# An antibody Fv against a STAS/SEC14 domain-containing protein

A phenylalanine on a helix, with arginines nearby and a glycine-rich loop just beyond, marked the site on our target, a STAS/SEC14 domain-containing protein from Arthrobacter.

The target sequence: MAPDGHIVLVLPPGEVVTGTMAAAANDEVGRLAGIRKMPMLLVLTGVEAVTRSARTVFSSAQSLAAVAVLGMTPVDRVIANFLLGGTVQPCPTRYFSSEQEALGWLKRKSVA

The starting Fv: VH: QVQLQESGPGLVKPSQTLSLTCSFSGFSLLISYQIFGWIRQPSGKGLEWLAYIVWQDDKGYNPSLKSRLTISKDTSKNQVSLKITSVTAADTAVYFCARPLSDSFDYWGQGTLVTVSS VL: DIQMTQSTSSLSASVGDRVTITCRASQRIDEQLAWYQQKPGKAVKLLIYYGDELQSGVPSRFSGSGSGTDYTLTISSLQQEDFATYFCQQGQSVPWTFGQGTKLEIK

Modelled complex:
């Protein structure tokens, strides 16, 4: 994850994303962002499942400028909606099925 | 194809509990990740979000009504229910079930009218 | 709570017209904005989400735009089936809130 102006977090395809994995990911994002609010691309393409604890960890958010959530399939959309739906997100958060559109949106959000 | 259908009592007396049921179909995959919500519309007025339930376990309520609302699920019947206690004439409305899509609602039922009257 | 205001409660137009409907939020909602169509006797239909994304199955004559607090729904060439009531909704924060609606009527 060596972003030029944004952080890239790739969730493991074919695996279950647990609260422990989500917490580790949040810690690494915090280390990469440092004191700045960074935009982030969250790739969840091909993730098998997510847990309630992972949903809780992601919703208790860090200092990010924006999050673009990237998936490919209708299954990915449902999983993304579970992670994001019904909770207050601490920053602008949006789902995309096109990487190009996601990166374009993040660029517009990177003015901090 | 996702479909949602509300069912309710039609008429409820003041101070009683209003119970609503949403039956759904077309969610055969990933049911445990699905989210359902309730929205109401008083006659000639705007829409008001009431509650959501994540099929697994999480729930949320409109803070202005939270003390009177209970949302629940019945996994054996593919149903979501909403109860509103201590109803008044102000609770007269068309009640919709709908599916949250992140920050919006992409599927809605037809709605069911509930009237609170003596 | 974020209040959503649709300043026009009804609007008259003819088939073929370009129509715009506006919606203002009481604070910034960062494009967390949806538009809905409601017709008597039919389910409410999502048209636009994220301020400008067209929902699958919605005709391309519908479009959304705006940012911050000010948003618009545009119908580029009005059709007979488009006469309905249109609501905006913010998804930035709970409770999710709706505009009062704009009824689009035949002139």
């Amino acid at each position: 994850m060596a972003p030029d102006g944004h952080i890239v977090l790739v969730l493991p395809p074919g695996e279950v994303v647990t609260g422990t994995m989500a917490a580790a990911a949040n810690d690494e994002v915090g280390r990469l962002a440092g004191i700045r609010k960074m935009p982030m691309l969250l790739v969840l393409t091909g993730v098998e499942a997510v847990t309630r604890s992972a949903r809780t960890v992601f919703s208790s958010a860090q200092s990010l400028a924006a999050v673009a959530v990237l998936g490919m399939t209708p299954v990915d959309r449902v999983i993304a909606n579970f992670l994001l739906g019904g909770t207050v997100q601490p920053c602008p958060t949006r789902y995309f099925s096109s990487e190009q559109e996601a990166l374009g949106w993040l660029k517009r959000k990177s003015v901090a | 194809q996702v479909q949602l259908q509300e069912s309710g009592p039609g008429l409820v007396k003041p101070s009683q509990t209003l119970s609503l049921t949403c039956s759904f179909s077309g969610f055969s995959l990933l049911i445990s990740y699905q989210i359902f919500g309730w929205i109401r519309q008083p006659s000639g007025k705007g829409l008001e979000w009431l509650a959501y339930i994540v099929w697994q376990d999480d729930k949320g309520y409109n803070p202005s009504l939270k003390s009177r609302l209970t949302i629940s699920k019945d996994t054996s019947k593919n149903q979501v229910s909403l109860k509103i206690t201590s109803v008044t004439a102000a609770d007269t409305a068309v009640y919709f079930c709908a599916r949250p899509l992140s920050d919006s609602f992409d599927y809605w039922g037809q709605g069911t009218l509930v009237t609170v009257s003596s | 709570d974020i209040q959503m205001t649709q300043s026009t409660s009804s609007l008259s137009a003819s088939v073929g017209d370009r129509v715009t409907i506006t919606c203002r939020a009481s604070q910034r909602i960062d494009e967390q904005l949806a538009w809905y169509q409601q017709k008597p006797g039919k389910a409410v239909k999502l048209l636009i989400y994220y301020g400008d994304e067209l929902q699958s199955g919605v005709p391309s004559r519908f479009s959304g735009s705006g940012s911050g607090t000010d948003y618009t729904l545009t119908i580029s060439s009005l059709q007979q089936e488009d006469f309905a009531t249109y609501f905006c909704q913010q998804g930035q924060s709970v409770p999710w809130t709706f505009g009062q609606g704009t009824k689009l009527e035949i002139k």

Every structure and binding outcome here was predicted, and none was measured. HC and LC mark the binder's heavy and light chains, each numbered sequentially, and residues without a chain label belong to the target. Each candidate was built on the best design so far, the incumbent.

## The central helix and its flanking arginines

The first candidate combined HC Ile35→Asn and HC Leu101→Ser. The isoleucine had rested against Gly85, and the leucine against Arg77. Once these swaps were made, the binder was predicted to bind far more loosely. No reliable complex emerged. Lost nonpolar packing was a plausible cause, though neither swap could be singled out.

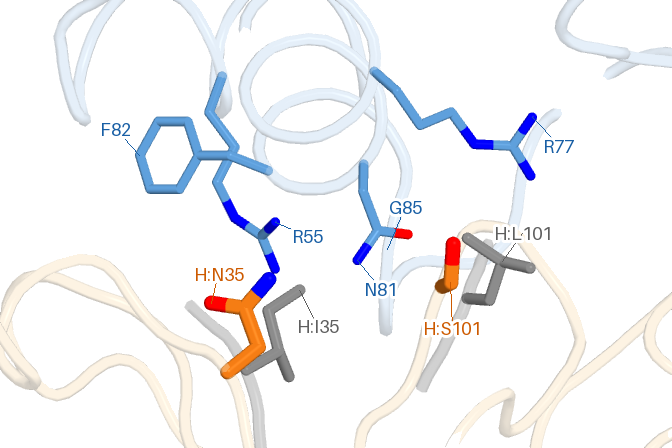
HC Ile35→Asn and HC Leu101→Ser are overlaid on the earlier pose near Gly85 and Arg77, with old side chains gray, new ones orange and target residues blue. Dashes in these pictures mark polar contacts in a single prediction; the text counts only contacts that most of the models share.

Next came HC Asp58→Lys and LC Tyr50→Trp. The aspartate had formed a salt bridge with Arg55, while the tyrosine lay against Arg94 and hydrogen-bonded to the Tyr95 backbone. Compared with the incumbent, this candidate showed a large loss of predicted affinity. It could not be placed with confidence. Lysine may have repelled Arg55, and tryptophan lacked the tyrosine's hydroxyl.

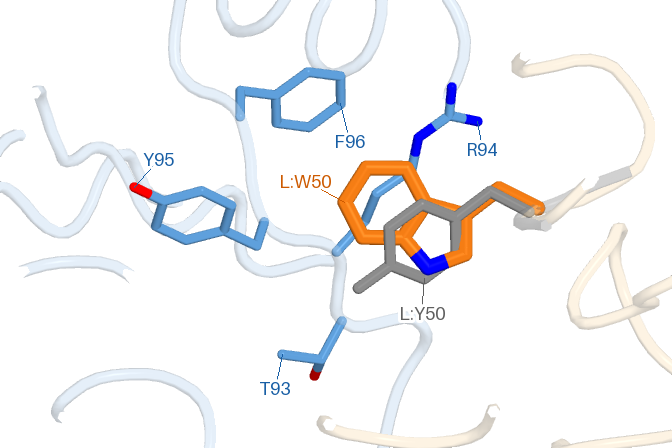
LC Tyr50→Trp is overlaid on the earlier pose beside Arg94 and Tyr95.

## Around the glycine loop

HC Pro100→Val was paired with HC Asp103→Asn. The proline's backbone had hydrogen-bonded to Asn81, and the aspartate had no consistent partner. This candidate was predicted to be a better binder than the incumbent, and both swaps were carried forward. HC Val100 kept the backbone bond, HC Asn103 bonded to the Gly86 backbone, and LC Glu31 gained a hydrogen bond to Trp105. Unlike aspartate, asparagine can donate a side-chain hydrogen bond, which may have suited this loop, although the valine could also have contributed.

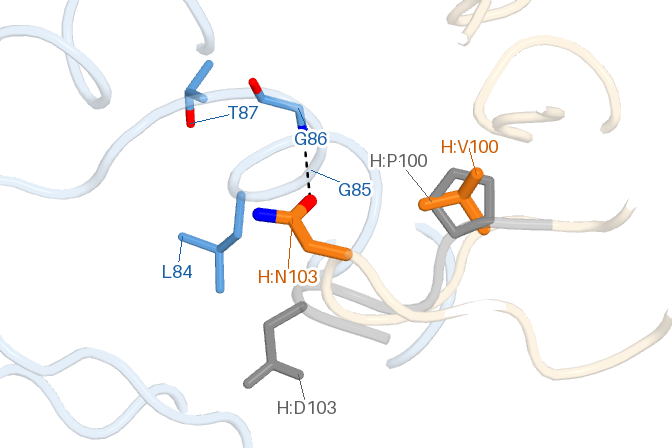
HC Pro100→Val and HC Asp103→Asn appear with Leu84, Gly85, Gly86 and Thr87.

HC Asp58→Met and LC Tyr50→Gln replaced the acid paired with Arg55 and the ring that met Arg94 and Tyr95. With these swaps, modelled binding weakened sharply. Methionine lay against Arg52 and Arg55 but offered no charge, and glutamine reached Arg94 without bonding to Tyr95. Contact alone apparently could not replace those polar interactions.

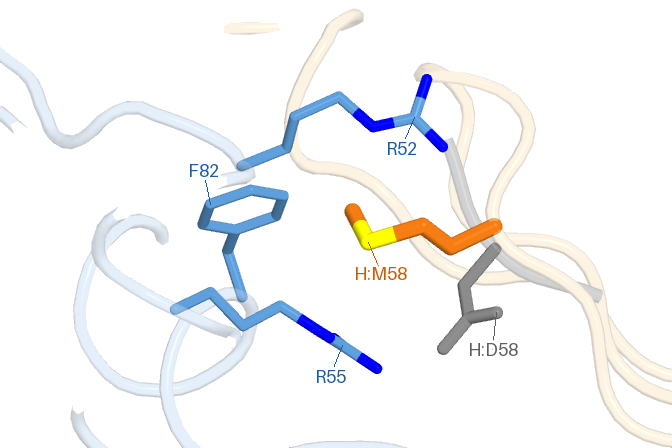
HC Asp58→Met is shown with Arg52, Arg55 and Phe82.

Then came HC Tyr52→Arg and HC Asp57→Ser. The tyrosine had touched Gly86 and hydrogen-bonded to its backbone, while the aspartate by now only grazed target Arg52. Predicted affinity increased relative to the incumbent, and this candidate took its place. HC Arg52 preserved the Gly86 contacts, despite sitting near the like charge of Arg55. HC Ser57 met Phe82, HC Val54 reached Arg55, and HC Asn103 added a bond to the Thr87 backbone. A closer overall fit may have outweighed the repulsion.

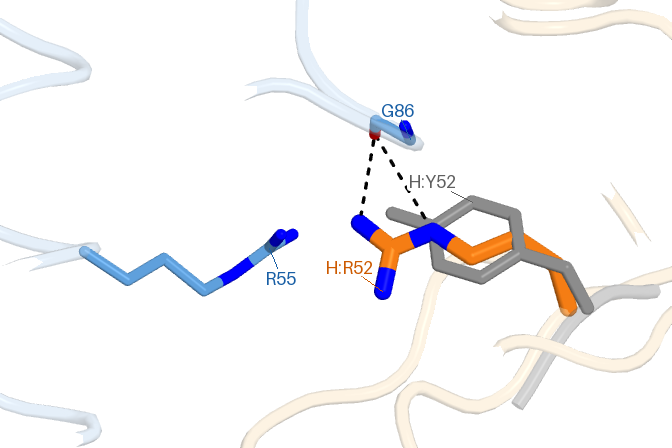
HC Tyr52→Arg is shown beside Arg55 and Gly86.

## The light-chain edge

LC Tyr49→Lys and LC Tyr50→Arg changed a framework residue that brushed Arg77 and its neighbor, which engaged Arg94 and Tyr95. With both in place, the binder was expected to hold the target far more loosely. There was no dependable pose to inspect, but trading aromatic rings for positive charges beside target arginines probably invited repulsion.

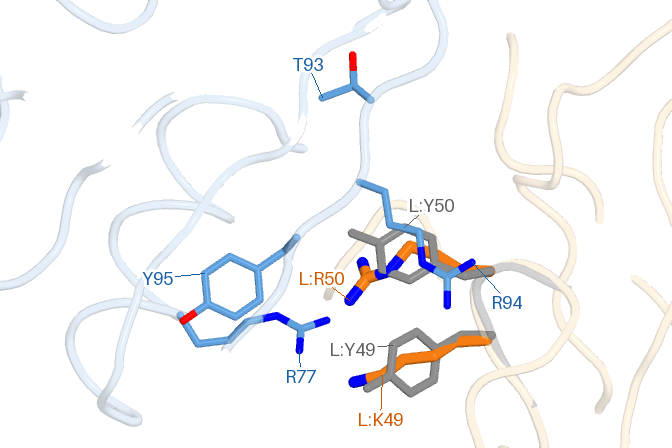
LC Tyr49→Lys and LC Tyr50→Arg are overlaid on the earlier pose near Arg77, Arg94 and Tyr95.

## The heavy-chain loops along the helix

HC Val100→Gly and HC Asn103→Pro altered residues that had bonded, respectively, to Asn81 and to the backbone of Gly86 and Thr87. Against the incumbent, the pair showed a steep loss of computed affinity. The prediction settled on no convincing arrangement. Glycine may have loosened the binder's loop, while proline would have constrained it and removed a hydrogen-bond donor.

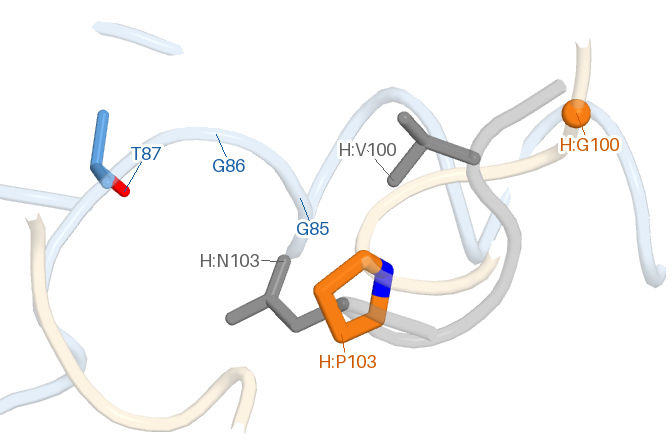
HC Val100→Gly and HC Asn103→Pro appear with Gly85, Gly86 and Thr87.

The next candidate carried HC Leu30→Pro and HC Val54→His. The leucine had covered Val75 and Val78, and the valine had touched Arg55 and Phe82. This was predicted to be a much worse binder than the incumbent. Histidine kept the valine's partners and hydrogen-bonded to Arg55, but proline made no lasting contact. Although HC Leu29 took over Val75 and Val78, HC Tyr33 lost packing against Val50 and Ile79, and HC Asn103 lost its Thr87 bond. The disturbance seemed to have spread beyond the swapped positions.

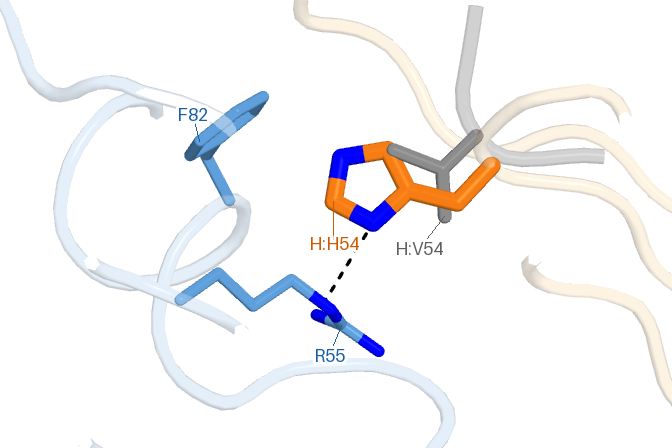
HC Val54→His is shown with Arg55 and Phe82.

HC Arg52→Tyr, a reversion, came with HC Ser102→Phe. The arginine had contacted Gly86 near Arg55, and the serine had hydrogen-bonded to Arg77 and, through its backbone, to Asn81. With these swaps, predicted binding improved, and both were kept. HC Phe102 retained the backbone bond and nestled among Arg77, Ala80, Asn81, Leu84 and Tyr95. HC Tyr52 held Gly86 without placing a charge beside Arg55. Burying the new ring, relieving repulsion, or both probably outweighed losses elsewhere, including the Thr87 bond.

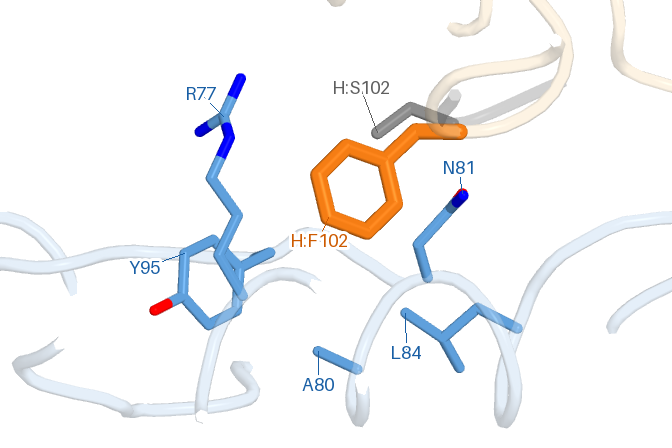
HC Ser102→Phe is shown among Arg77, Ala80, Asn81, Leu84 and Tyr95.

HC Ile35→Pro and HC Leu101→Asp followed. The isoleucine had lain against Asn81 and Gly85, while the leucine only skimmed Arg77 and Asn81. Relative to the incumbent, modelled affinity decreased greatly. Aspartate gained a salt bridge to Arg77, but proline lost Gly85, HC Tyr33 left Val78, and HC Gln56 let go of Arg52 and Phe82. Proline may have distorted the support for these loops.

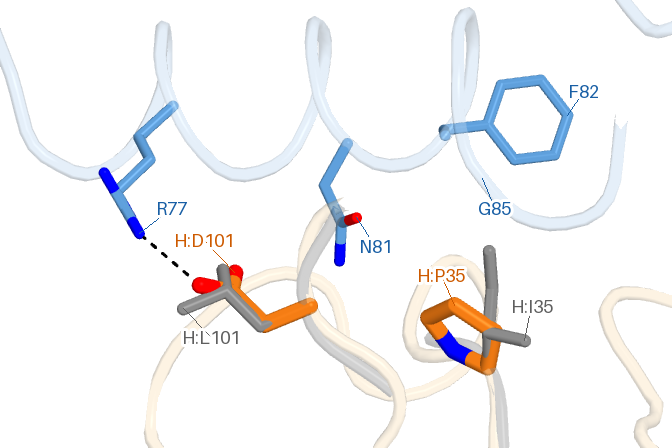
HC Ile35→Pro and HC Leu101→Asp appear with Arg77, Asn81, Phe82 and Gly85.

HC Leu30→Thr and HC Phe102→Glu replaced the leucine on Val75, Val78 and Ile79 and the ring beside Ala80, Leu84 and Tyr95. Once they were introduced, the binder was predicted to bind far more loosely. Threonine found no stable partner. Glutamate kept the Asn81 bond and paired with Arg77, but gave up the ring's packing. A salt bridge seemed poor compensation for uncovering these nonpolar patches.

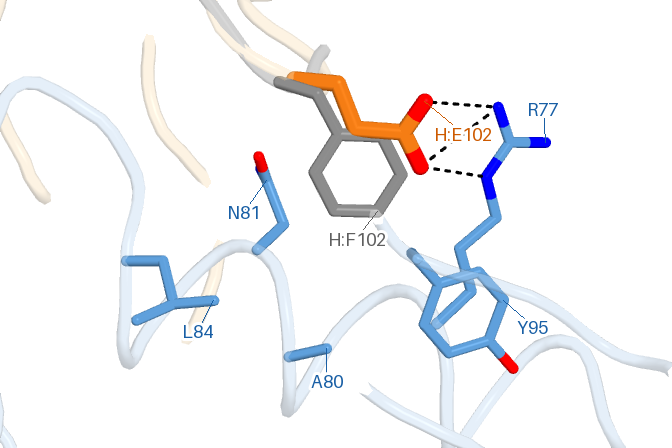
HC Phe102→Glu is shown with Arg77, Ala80, Asn81, Leu84 and Tyr95.

## The center and rim of the site

HC Ile35→Phe and LC Asp30→Val changed the isoleucine on Asn81 and Gly85 and the aspartate on Pro92. Compared with the incumbent, this candidate showed a loss of predicted affinity. The new side chains kept those partners, with phenylalanine adding Phe82 and valine adding Cys91. Other contacts formed too, but HC Tyr33 lost Val78, and HC Gln56 lost Arg52 and Phe82. The larger ring may have displaced its neighbors.

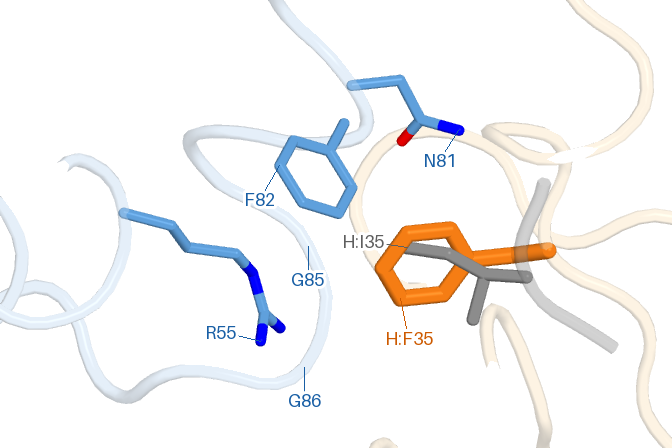
HC Ile35→Phe is shown near Asn81, Phe82 and Gly85.

HC Asp58→Tyr and HC Phe102→Tyr exchanged the salt-bridge partner of Arg55 and added a hydroxyl to the ring beside Leu84. The result was modelled as a worse binder than the incumbent. HC Tyr58 leaned on Arg55 and hydrogen-bonded to Thr87, while HC Tyr102 kept most of the ring's packing and bonded to the Arg77 backbone. The missing salt bridge was a plausible cause, but HC Tyr33 and HC Gln56 also lost contacts, and neither swap was tested alone.

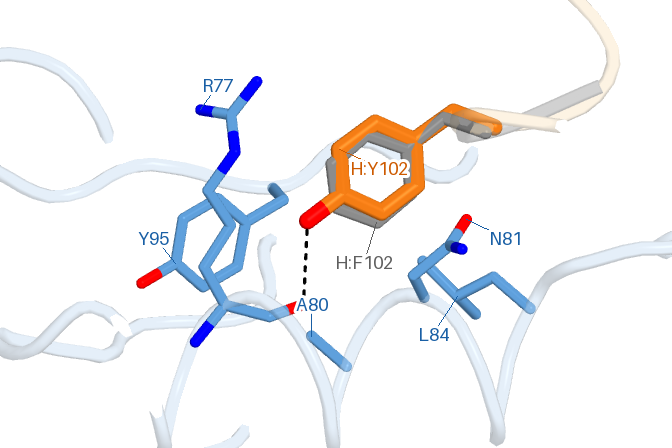
HC Phe102→Tyr appears among Arg77, Ala80, Asn81, Leu84 and Tyr95.

HC Gln56→Ser was combined with LC Gln92→Phe. The HC glutamine had touched Phe82 and bonded through its backbone to Arg52, while the LC glutamine only brushed Val88 and Gln89. With these swaps, predicted binding held roughly steady, and the incumbent stayed. Serine made only glancing contact with Arg52 and Phe82, as phenylalanine did with Val88. Both positions may have been tolerant, or their effects may have cancelled.

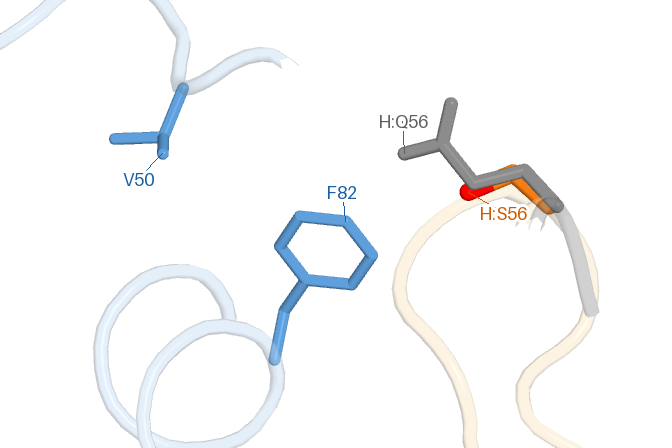
HC Gln56→Ser is shown with Val50 and Phe82.

HC Leu101→Arg and HC Phe102→Thr replaced the leucine that skimmed Arg77 and Asn81 and the ring lodged between the helix and Tyr95. Expected affinity fell far below the incumbent's. No trustworthy pose resulted. Arginine may have repelled Arg77, and threonine was probably too small to fill the ring's place.

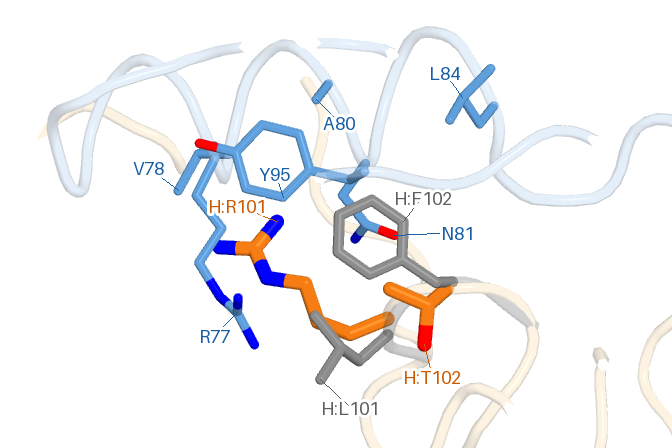
HC Leu101→Arg and HC Phe102→Thr are overlaid on the earlier pose near Arg77, Asn81, Leu84 and Tyr95.

## The whole interface

The best design carried HC Asp57→Ser, HC Pro100→Val, HC Ser102→Phe and HC Asp103→Asn, and was predicted to bind far better than the start, with a confidently modelled interface.

Its sequence: VH: QVQLQESGPGLVKPSQTLSLTCSFSGFSLLISYQIFGWIRQPSGKGLEWLAYIVWQSDKGYNPSLKSRLTISKDTSKNQVSLKITSVTAADTAVYFCARVLFNSFDYWGQGTLVTVSS VL: DIQMTQSTSSLSASVGDRVTITCRASQRIDEQLAWYQQKPGKAVKLLIYYGDELQSGVPSRFSGSGSGTDYTLTISSLQQEDFATYFCQQGQSVPWTFGQGTKLEIK

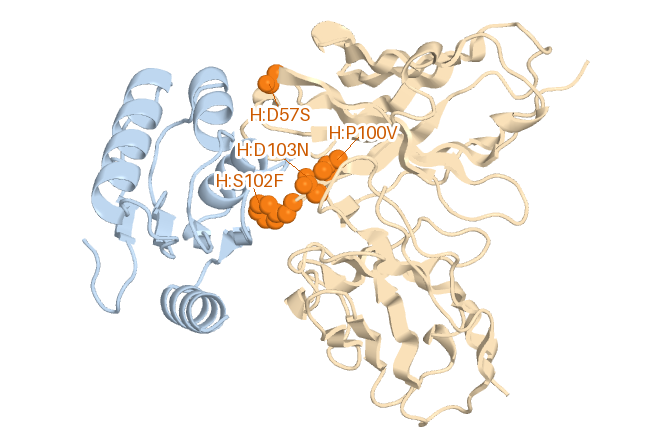
The final complex shows the target in pale blue and the binder in pale orange, with side chains that differ from the start as orange spheres.

So what did this target want? Because the swaps came in pairs, each preference remained an inference. Along the helix, the predictions favored nonpolar cover: HC Leu30 on Val75, Val78 and Ile79, HC Tyr33 and HC Val54 on Phe82, HC Ile35 on Asn81 and Gly85, and an aromatic ring at HC 102 against Ala80, Leu84 and Tyr95. They favored hydrogen bonds from the backbone of HC 100 and HC 102 to Asn81, and neutral donors, HC Tyr52 and HC Asn103, facing the Gly86 backbone.

On the basic flanks, the favored design kept HC Asp58 opposite Arg55, the acids LC Glu31, LC Asp52 and LC Glu53 around Arg94, and LC Tyr50 spanning Arg94 and Tyr95. The predictions generally disfavored new positive charges beside target arginines, new prolines in the binding loops, and small or charged replacements for well-packed nonpolar side chains, even when a salt bridge came in return.